The surface to be covered was one face of a β-sheet, with its adjoining loops, on a thioesterase from Nocardiaceae. The sequence used may represent only one domain of the enzyme, and its partner was a 70-residue minibinder.

Target sequence: MSAPRTGPHSGRSNAARTTAPGAPRTGAAARHVADRTLRLALEVIDGRRQAASLRAVLAPSVVGLVRALSTAAVPGRSLGAAVVRTVHVRPVGDDTDDVEMFGTYTRGNRVFAVAGRLTARRSAATPAWTLTALRLS

Starting binder: MWKYYIRIGGDEDYTEEELEELAKKSSDVIAIKAKSSLEGLDKVVEVLNKLAEEGYDPDDISLISKKEEE

Here is the predicted structure of the unmutated complex.
């Protein structure tokens, strides 16, 4: 679905380049979660998914936001469904696994920006994040 | 205080001081300050929308967030 190879090719971070062989990349995991979560949030905004179905991955304030947007006039709604194009994540700081995300989506031929924050939840096996802030144009 | 630097192009590692200096004299680095995370994200979205309207590829844009101790 959103598998063009454009995202990670243009920039190398020292962390991504120096990640130990065979170890999972924390940045790649966070980016994957950000990309998937953004797609699901936009599906709610477009009326194709119920906001309540995302309570496990969206904070309550964000659930409320996407639910409200699903019945509101949003920029470009008449141009078509939102399609995620790019997603980037950046660490919030050295002492947390929280990340901020930003990216773009299109409706028709119009490009829109999005930004947000993923707050890390610890787990024994798999990093988990909750989207705790979301901003759209 | 939350600081963000939006940088167009390049992959050099700059210190925060270097990014501040570049932001003063180049449009390739945009410095953003905010009192809260939500204010900061609003400002970042505003800048990213402007860059998207100008035709910049988001994959050529780097975001560096710094949370000050304040």
């Amino acid at each position: 679905m959103s598998a063009p190879r454009t995202g990670p090719h243009s920039g190398r971070s020292n962390a991504a380049r120096t990640t130990a062989p065979g170890a999972p990349r924390t940045g790649a995991a966070a980016r994957h979660v950000a990309d998937r979560t953004l797609r699901l949030a936009l599906e709610v905004i477009d009326g194709r998914r119920q906001a309540a179905s995302l309570r496990a991955v969206l904070a309550p304030s964000v659930v409320g936001l996407v639910r409200a947007l699903s019945t509101a006039a949003v920029p470009g709604r008449s141009l078509g469904a939102a399609v995620v194009r790019t997603v980037h994540v950046r660490p919030v700081g050295d002492d947390t696994d929280d990340v901020e995300m930003f990216g773009t989506y299109t409706r028709g031929n119009r490009v829109f920006a999005v930004a947000g924050r993923l707050t890390a939840r610890r787990s024994a096996a798999t990093p988990a994040w909750t989207l705790t802030a979301l901003r759209l144009s | 205080m939350w600081k963000y630097y939006i940088r167009i192009g390049g992959d050099e590692d700059y210190t925060e001081e270097e990014l501040e200096e570049l932001a003063k004299k180049s449009s390739d680095v945009i410095a953003i300050k905010a009192k809260s995370s939500l204010e900061g994200l609003d400002k970042v979205v505003e800048v990213l929308n402007k860059l998207a309207e100008e035709g910049y590829d988001p994959d050529d844009i780097s975001l560096i967030s710094k949370k000050e101790e304040e």

All structures here were modeled, so every effect on binding should be read as a prediction. Each step made one or two substitutions in the reference, meaning the best design up to that point, and was compared with it.

Under N49W, in the binder's second helix, predicted affinity moved downward. Neither the starting binder nor this variant could be placed on the target with confidence, so there were no contacts to explain the result. Tryptophan put a bulky ring where a small amide had been, and may have been hard to accommodate.

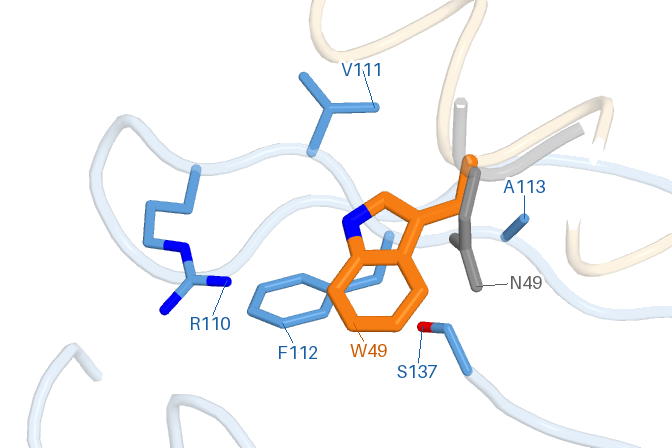
N49W near target Arg110, Val111, Phe112, Ala113 and Ser137, with the old side chain gray, the new one orange and target residues blue. Dashes in these pictures mark polar contacts in a single prediction; a bond that most other predictions lack is treated as absent in the text.

For D42A, in the same helix, the computed call was weaker binding than the reference. Alanine removed a negative charge and the ability to form side-chain hydrogen bonds. With both placements uncertain, no lost partner could be identified.

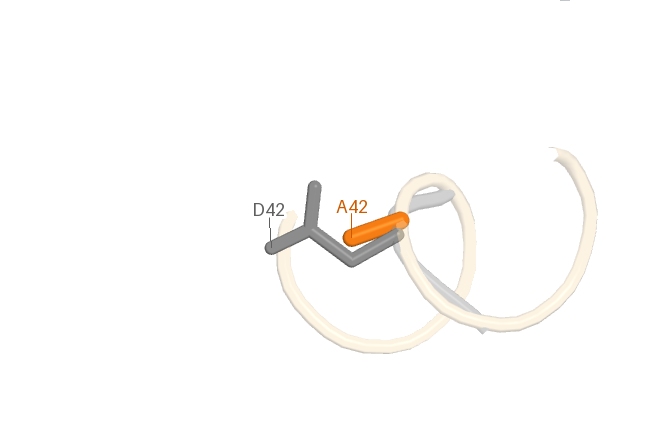
D42A, with the old binder laid onto the new pose and no target residue close enough to draw.

With Y4N, affinity was predicted to be compromised. A broad aromatic side chain on the binder's first strand became a short polar one. Asparagine offers less surface for packing and generally suits strands less well, but the models were too uncertain to show whether either mattered.

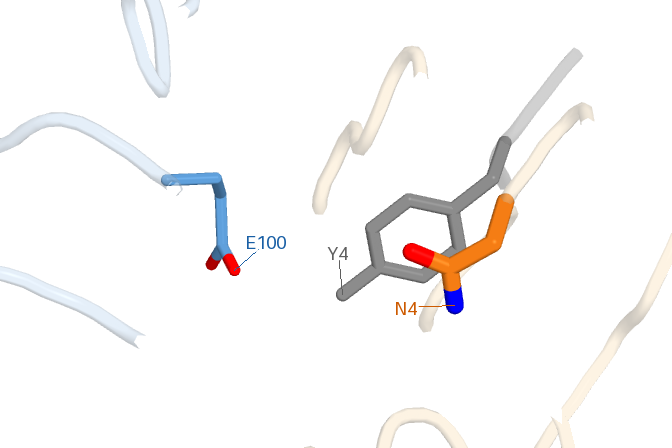
Y4N beside target Glu100.

The S62Q form of the binder was expected to grip the target about as tightly as the reference. Glutamine lengthened a side chain on the third strand while keeping it polar and neutral. The binder still had no settled position.

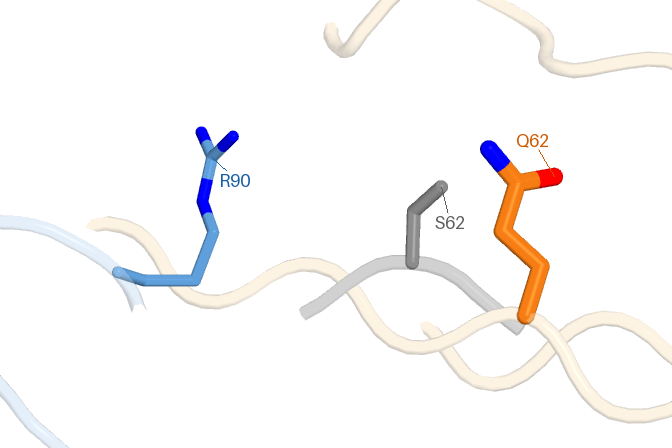
S62Q beside target Arg90.

It would seem from the models that L41E and S65V together left affinity lower. The first put a charge in place of a hydrophobic side chain on the second helix, and the second replaced a hydroxyl-bearing residue on the third strand with a branched, nonpolar one. No reliable complex emerged, and the two effects could not be separated.

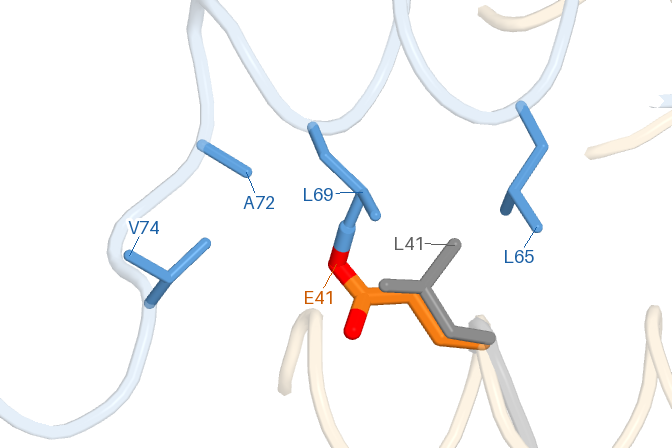
L41E, with the old binder laid onto the new pose, near target Leu65, Leu69, Ala72 and Val74.

The modeled complex with the binder bearing D60R was likely no different in strength from the reference complex. This substitution reversed a charge in the loop before the third strand. Since docking remained unresolved, the tie said little about which charge the target preferred there.

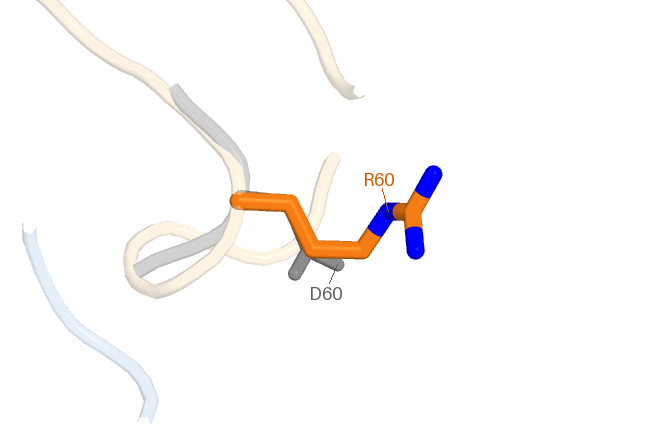
D60R, with the old binder laid onto the new pose and no target residue within drawing range.

Under E53A, predicted affinity hardly moved. Alanine removed an acidic side chain late in the second helix, and both residues are comfortable in helices. Neither version gave contacts that could be trusted.

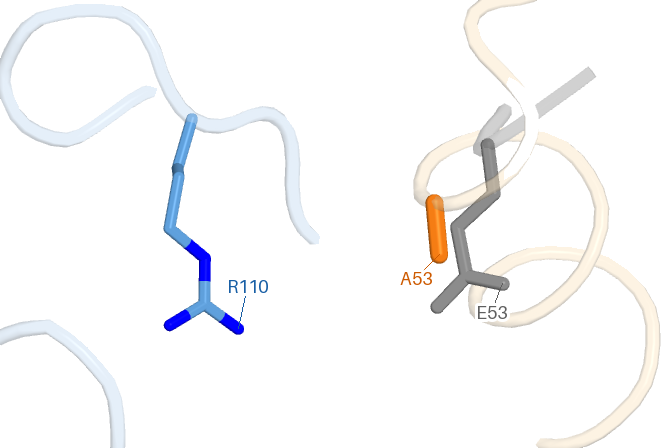
E53A beside target Arg110.

For L41I combined with D60Y, the computed call was weakened binding. Isoleucine kept helix position 41 hydrophobic but moved the branch point next to the backbone, while tyrosine replaced the loop's acid with an aromatic ring. The placement stayed ambiguous, and neither substitution could be blamed individually.

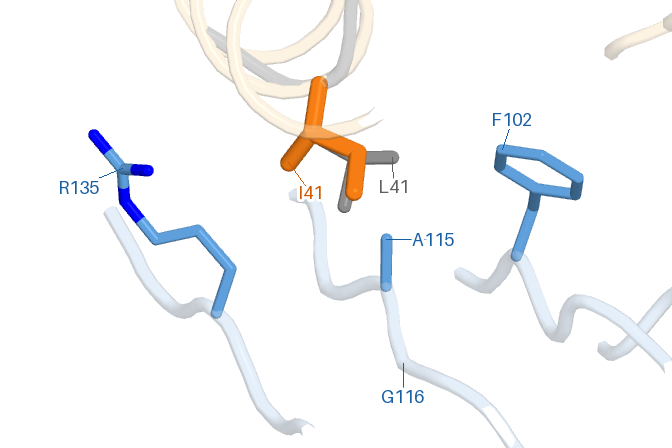
L41I, with the old binder laid onto the new pose, near target Phe102, Ala115, Gly116 and Arg135.

Predicted affinity for L38Y was compromised. Tyrosine introduced a larger, flatter side chain near the start of the second helix. Again the models gave no dependable arrangement from which to read a cause, and the starting binder remained the reference.

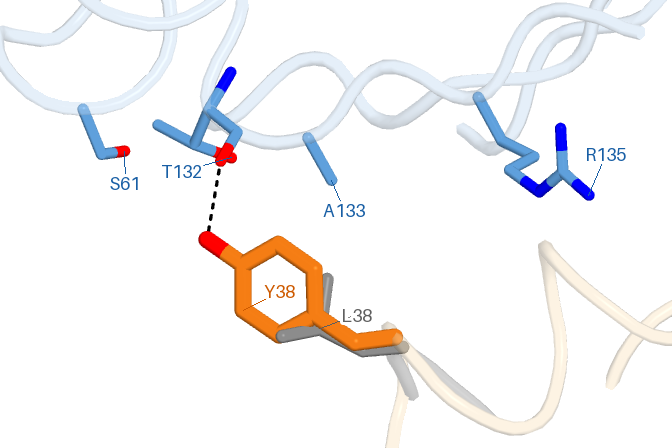
L38Y near target Ser61, Thr132, Ala133 and Arg135.

The L63V form was predicted to grip the target more tightly, and it became the reference. Where the leucine version had no definite placement, this binder docked with confidence. Val63, on its third strand, made a backbone hydrogen bond to target Arg90 and rested its side chain against target Phe102.

Valine branches at the β-carbon and favors an extended backbone. A reasonable inference was that it helped the binder's strand line up with the target strand carrying Arg90, while still supplying a nonpolar surface for the phenyl ring.

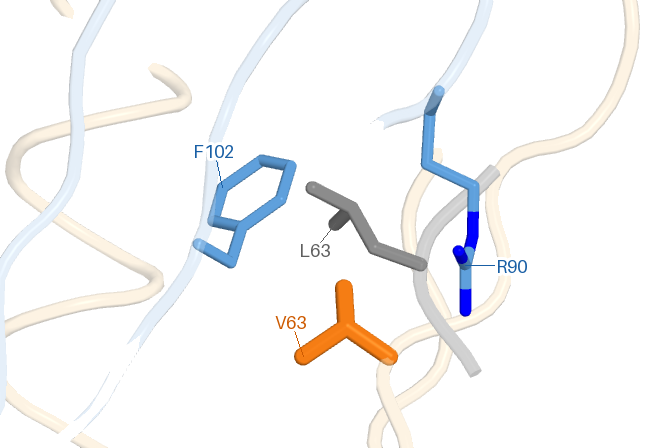
L63V with target Arg90 and Phe102.

It would seem that D42Q left predicted affinity lower. In the new reference, binder Asp42 lay against target Arg135 and formed a salt bridge with it. With glutamine, the binder's position became uncertain again. An amide can form hydrogen bonds but cannot balance arginine's positive charge, which suggested that polarity alone was insufficient.

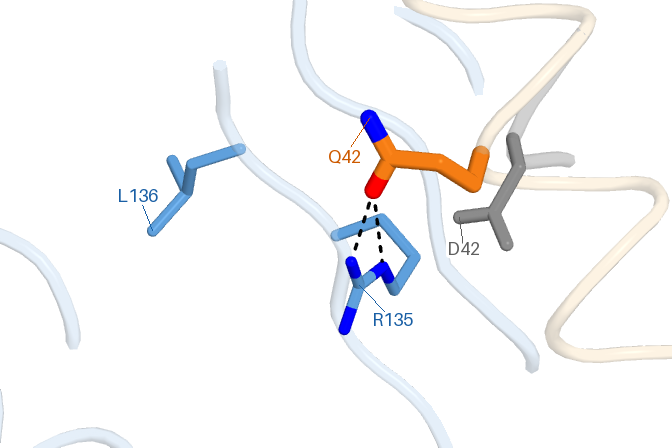
D42Q with target Arg135 and Leu136.

The complex with the binder bearing L41N was likely much looser in the models. Binder Leu41 had nestled among target Glu100, Phe102, Ala115, Gly116 and Arg135, whereas the asparagine variant had no reliable docking. Glycine and alanine leave room on a sheet for an incoming side chain, and leucine probably filled that room with a well-fitting nonpolar shape. The earlier pairs containing glutamate or isoleucine here were consistent with this reading, though they did not isolate the position.

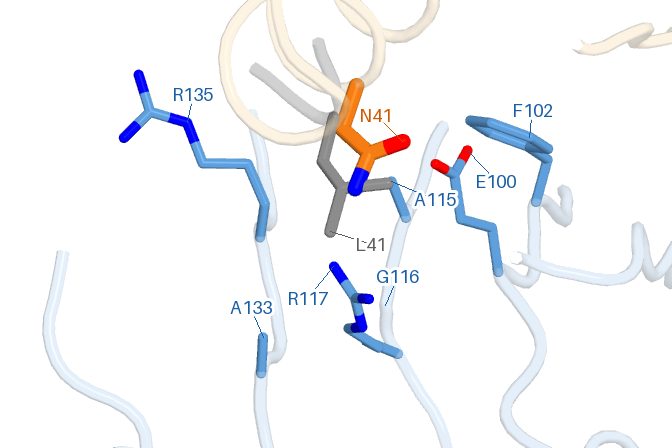
L41N among target Glu100, Phe102, Ala115, Gly116 and Arg135.

Under S65V, predicted affinity moved sharply upward, and the substitution joined L63V in the reference. Binder Ser65 had touched target Arg90. Valine kept that contact and also reached target Phe102, while binder Val45, on the helix, gained a contact with target Leu136.

A second β-branched residue plausibly steadied the third strand and extended its hydrophobic face. The same substitution had been part of a losing pair with L41E, although in a binder without Val63. A poor result for a pair need not count against both members.

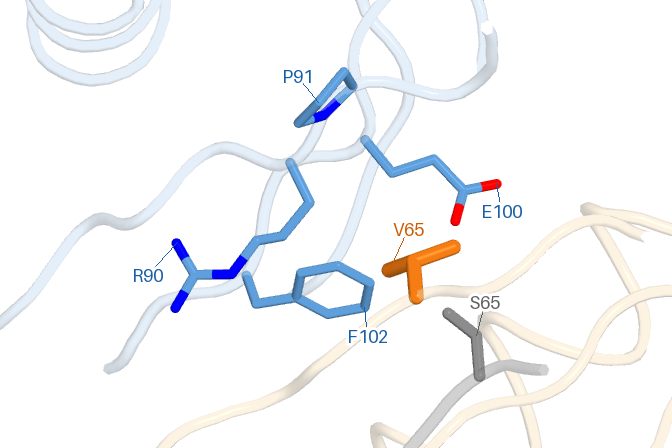
S65V with target Arg90, Pro91, Glu100 and Phe102.

For D42A, now made in the binder carrying both valines, the computed call was greatly weakened binding. Binder Asp42 had still been paired with target Arg135, and without it the models no longer supported a definite complex. Alanine and glutamine differ in size and polarity, but both lack the negative charge, so the lost salt bridge was the simplest shared explanation.

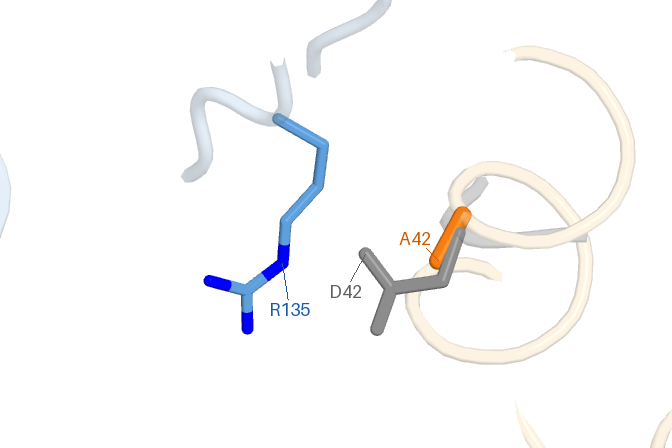
D42A, with the variant laid onto the earlier design's pose, beside target Arg135.

With S37R, predicted affinity was severely compromised. Binder Ser37, at the start of the second helix, had hydrogen-bonded to target Glu100, and the arginine variant could not be placed reliably. An arginine facing a glutamate might look attractive, but its long side chain may not have fitted where a small hydroxyl had sufficed. Repulsion from target Arg117 was another possibility.

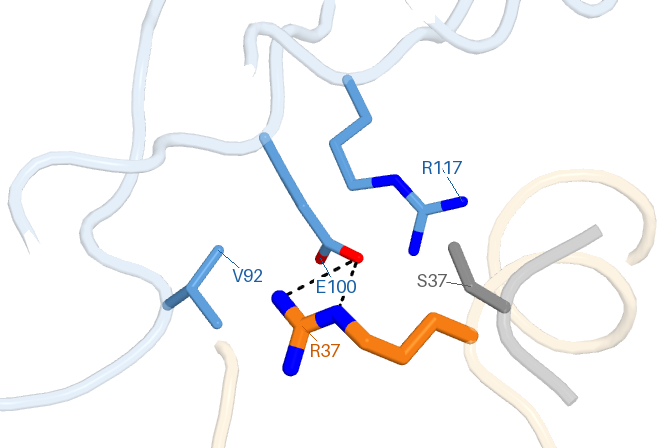
S37R near target Val92, Glu100 and Arg117.

The L38H form was expected to grip the target less tightly. Binder Leu38 had only grazed target Ala133 and Arg135. Histidine leaned on Arg135 and hydrogen-bonded to it, but the binder also shifted on the target, so the new contacts alone did not explain the result. Tyrosine had also fared worse here, suggesting that this position accommodated rings poorly.

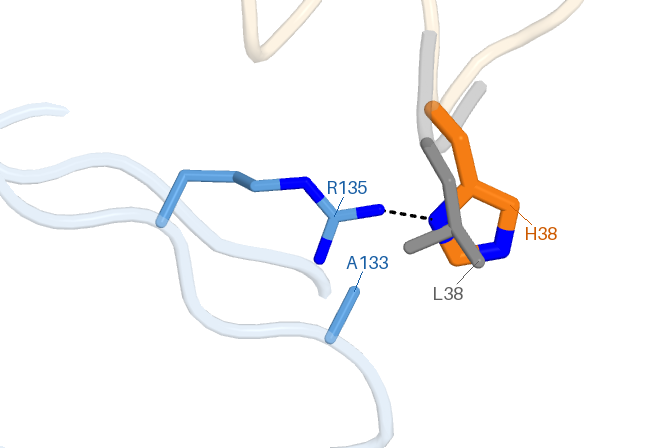
L38H with target Ala133 and Arg135.

It would seem that L48M left predicted affinity much higher, and it was carried into the reference. Both leucine and methionine at this helix position sat against target Ala113, so the local contact did not account for the gain. The visible change came elsewhere, as binder Val63 added a backbone hydrogen bond to target His88. Methionine's flexible, unbranched chain may have let the helix settle in a way that improved the pairing of the strands.

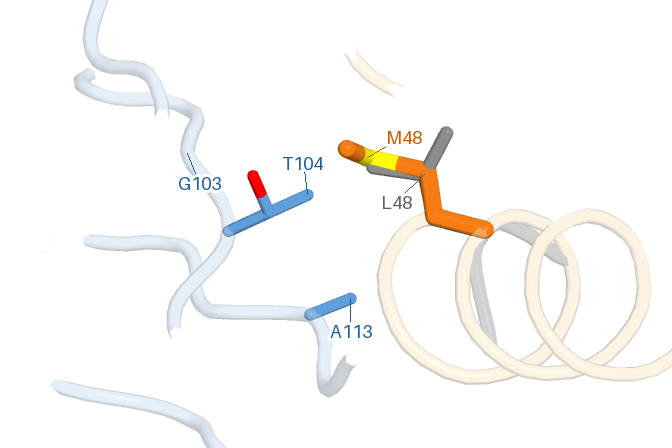
L48M with target Gly103, Thr104 and Ala113.

The modeled complex with the binder bearing A52L and E68P was likely tighter than the reference complex, and both substitutions were kept. Late in the second helix, binder Ala52 had touched only target Val111, whereas leucine spread across Thr104, Val111, Phe112 and Ala113. Position 68, in the binder's tail, had no persistent target contact as either glutamate or proline. Greater hydrophobic coverage was a plausible explanation, but neither substitution was tested alone.

The interface also adjusted elsewhere. Binder Asn49 gained a hydrogen bond to target Ser137, binder Ser62 met target His88, and binder Lys67 met target Val92. Meanwhile, binder Trp2 lost its contact with target Glu100, and binder Val65 parted from target Arg90 and Phe102.

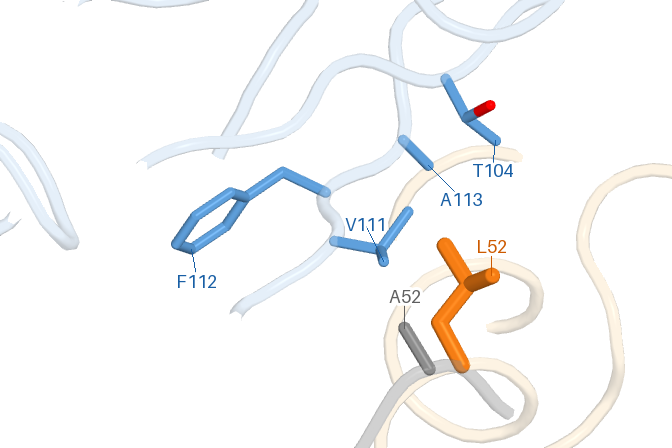
A52L with target Thr104, Val111, Phe112 and Ala113.

This last design was the best overall. It carried L48M, A52L, L63V, S65V and E68P, had a confidently modeled interface, and was predicted to bind far better than the starting binder.

Final binder: MWKYYIRIGGDEDYTEEELEELAKKSSDVIAIKAKSSLEGLDKVVEVMNKLLEEGYDPDDISVIVKKPEE

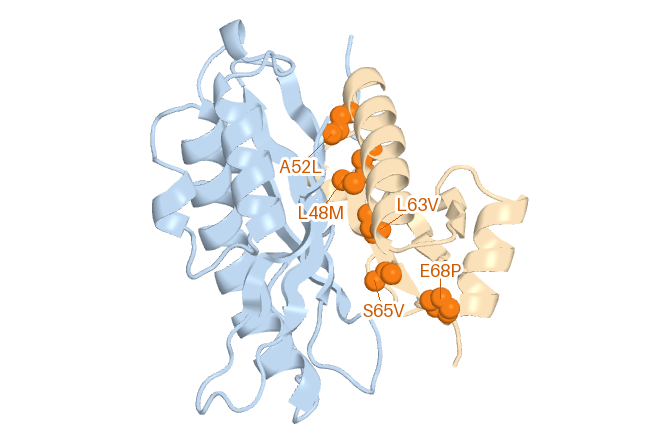
The whole final complex, with the target pale blue, the binder pale orange and side chains that differ from the start shown as orange spheres.

Taken together, the predictions favored a binder that paired a strand with the target's sheet and laid a helix across its face. On the strand, they favored valine at binder positions 63 and 65. In the final model, Val63 made backbone hydrogen bonds to target His88 and Arg90 and touched Phe102, while Val65 lay against target Val92.

On the helix, they favored nonpolar side chains of suitable shape: Leu41 over target Phe102, Ala115 and Gly116, Met48 on target Ala113 and, less certainly, Leu52 around target Val111. Binder Val44 and Val45 completed this face but were never varied.

Around that core, the predictions favored an acid at binder position 42 for target Arg135, and a small hydroxyl at position 37 for target Glu100. They also supported keeping binder Tyr4, which finally contacted target Glu100 and Phe102, and binder Asn49, which hydrogen-bonded to target Ser137 and the backbone of Ala113. Salt bridges from binder Asp57 and Asp59 to target Arg85, binder Asp60 to target Arg12, and binder Lys67 to target Asp95 lined the rim, though their value was not established.

The changes to avoid, according to the models, were neutralizing binder position 42, making position 41 polar, shrinking the aromatic residue at position 4, putting arginine at 37, and introducing rings at 38 or 49.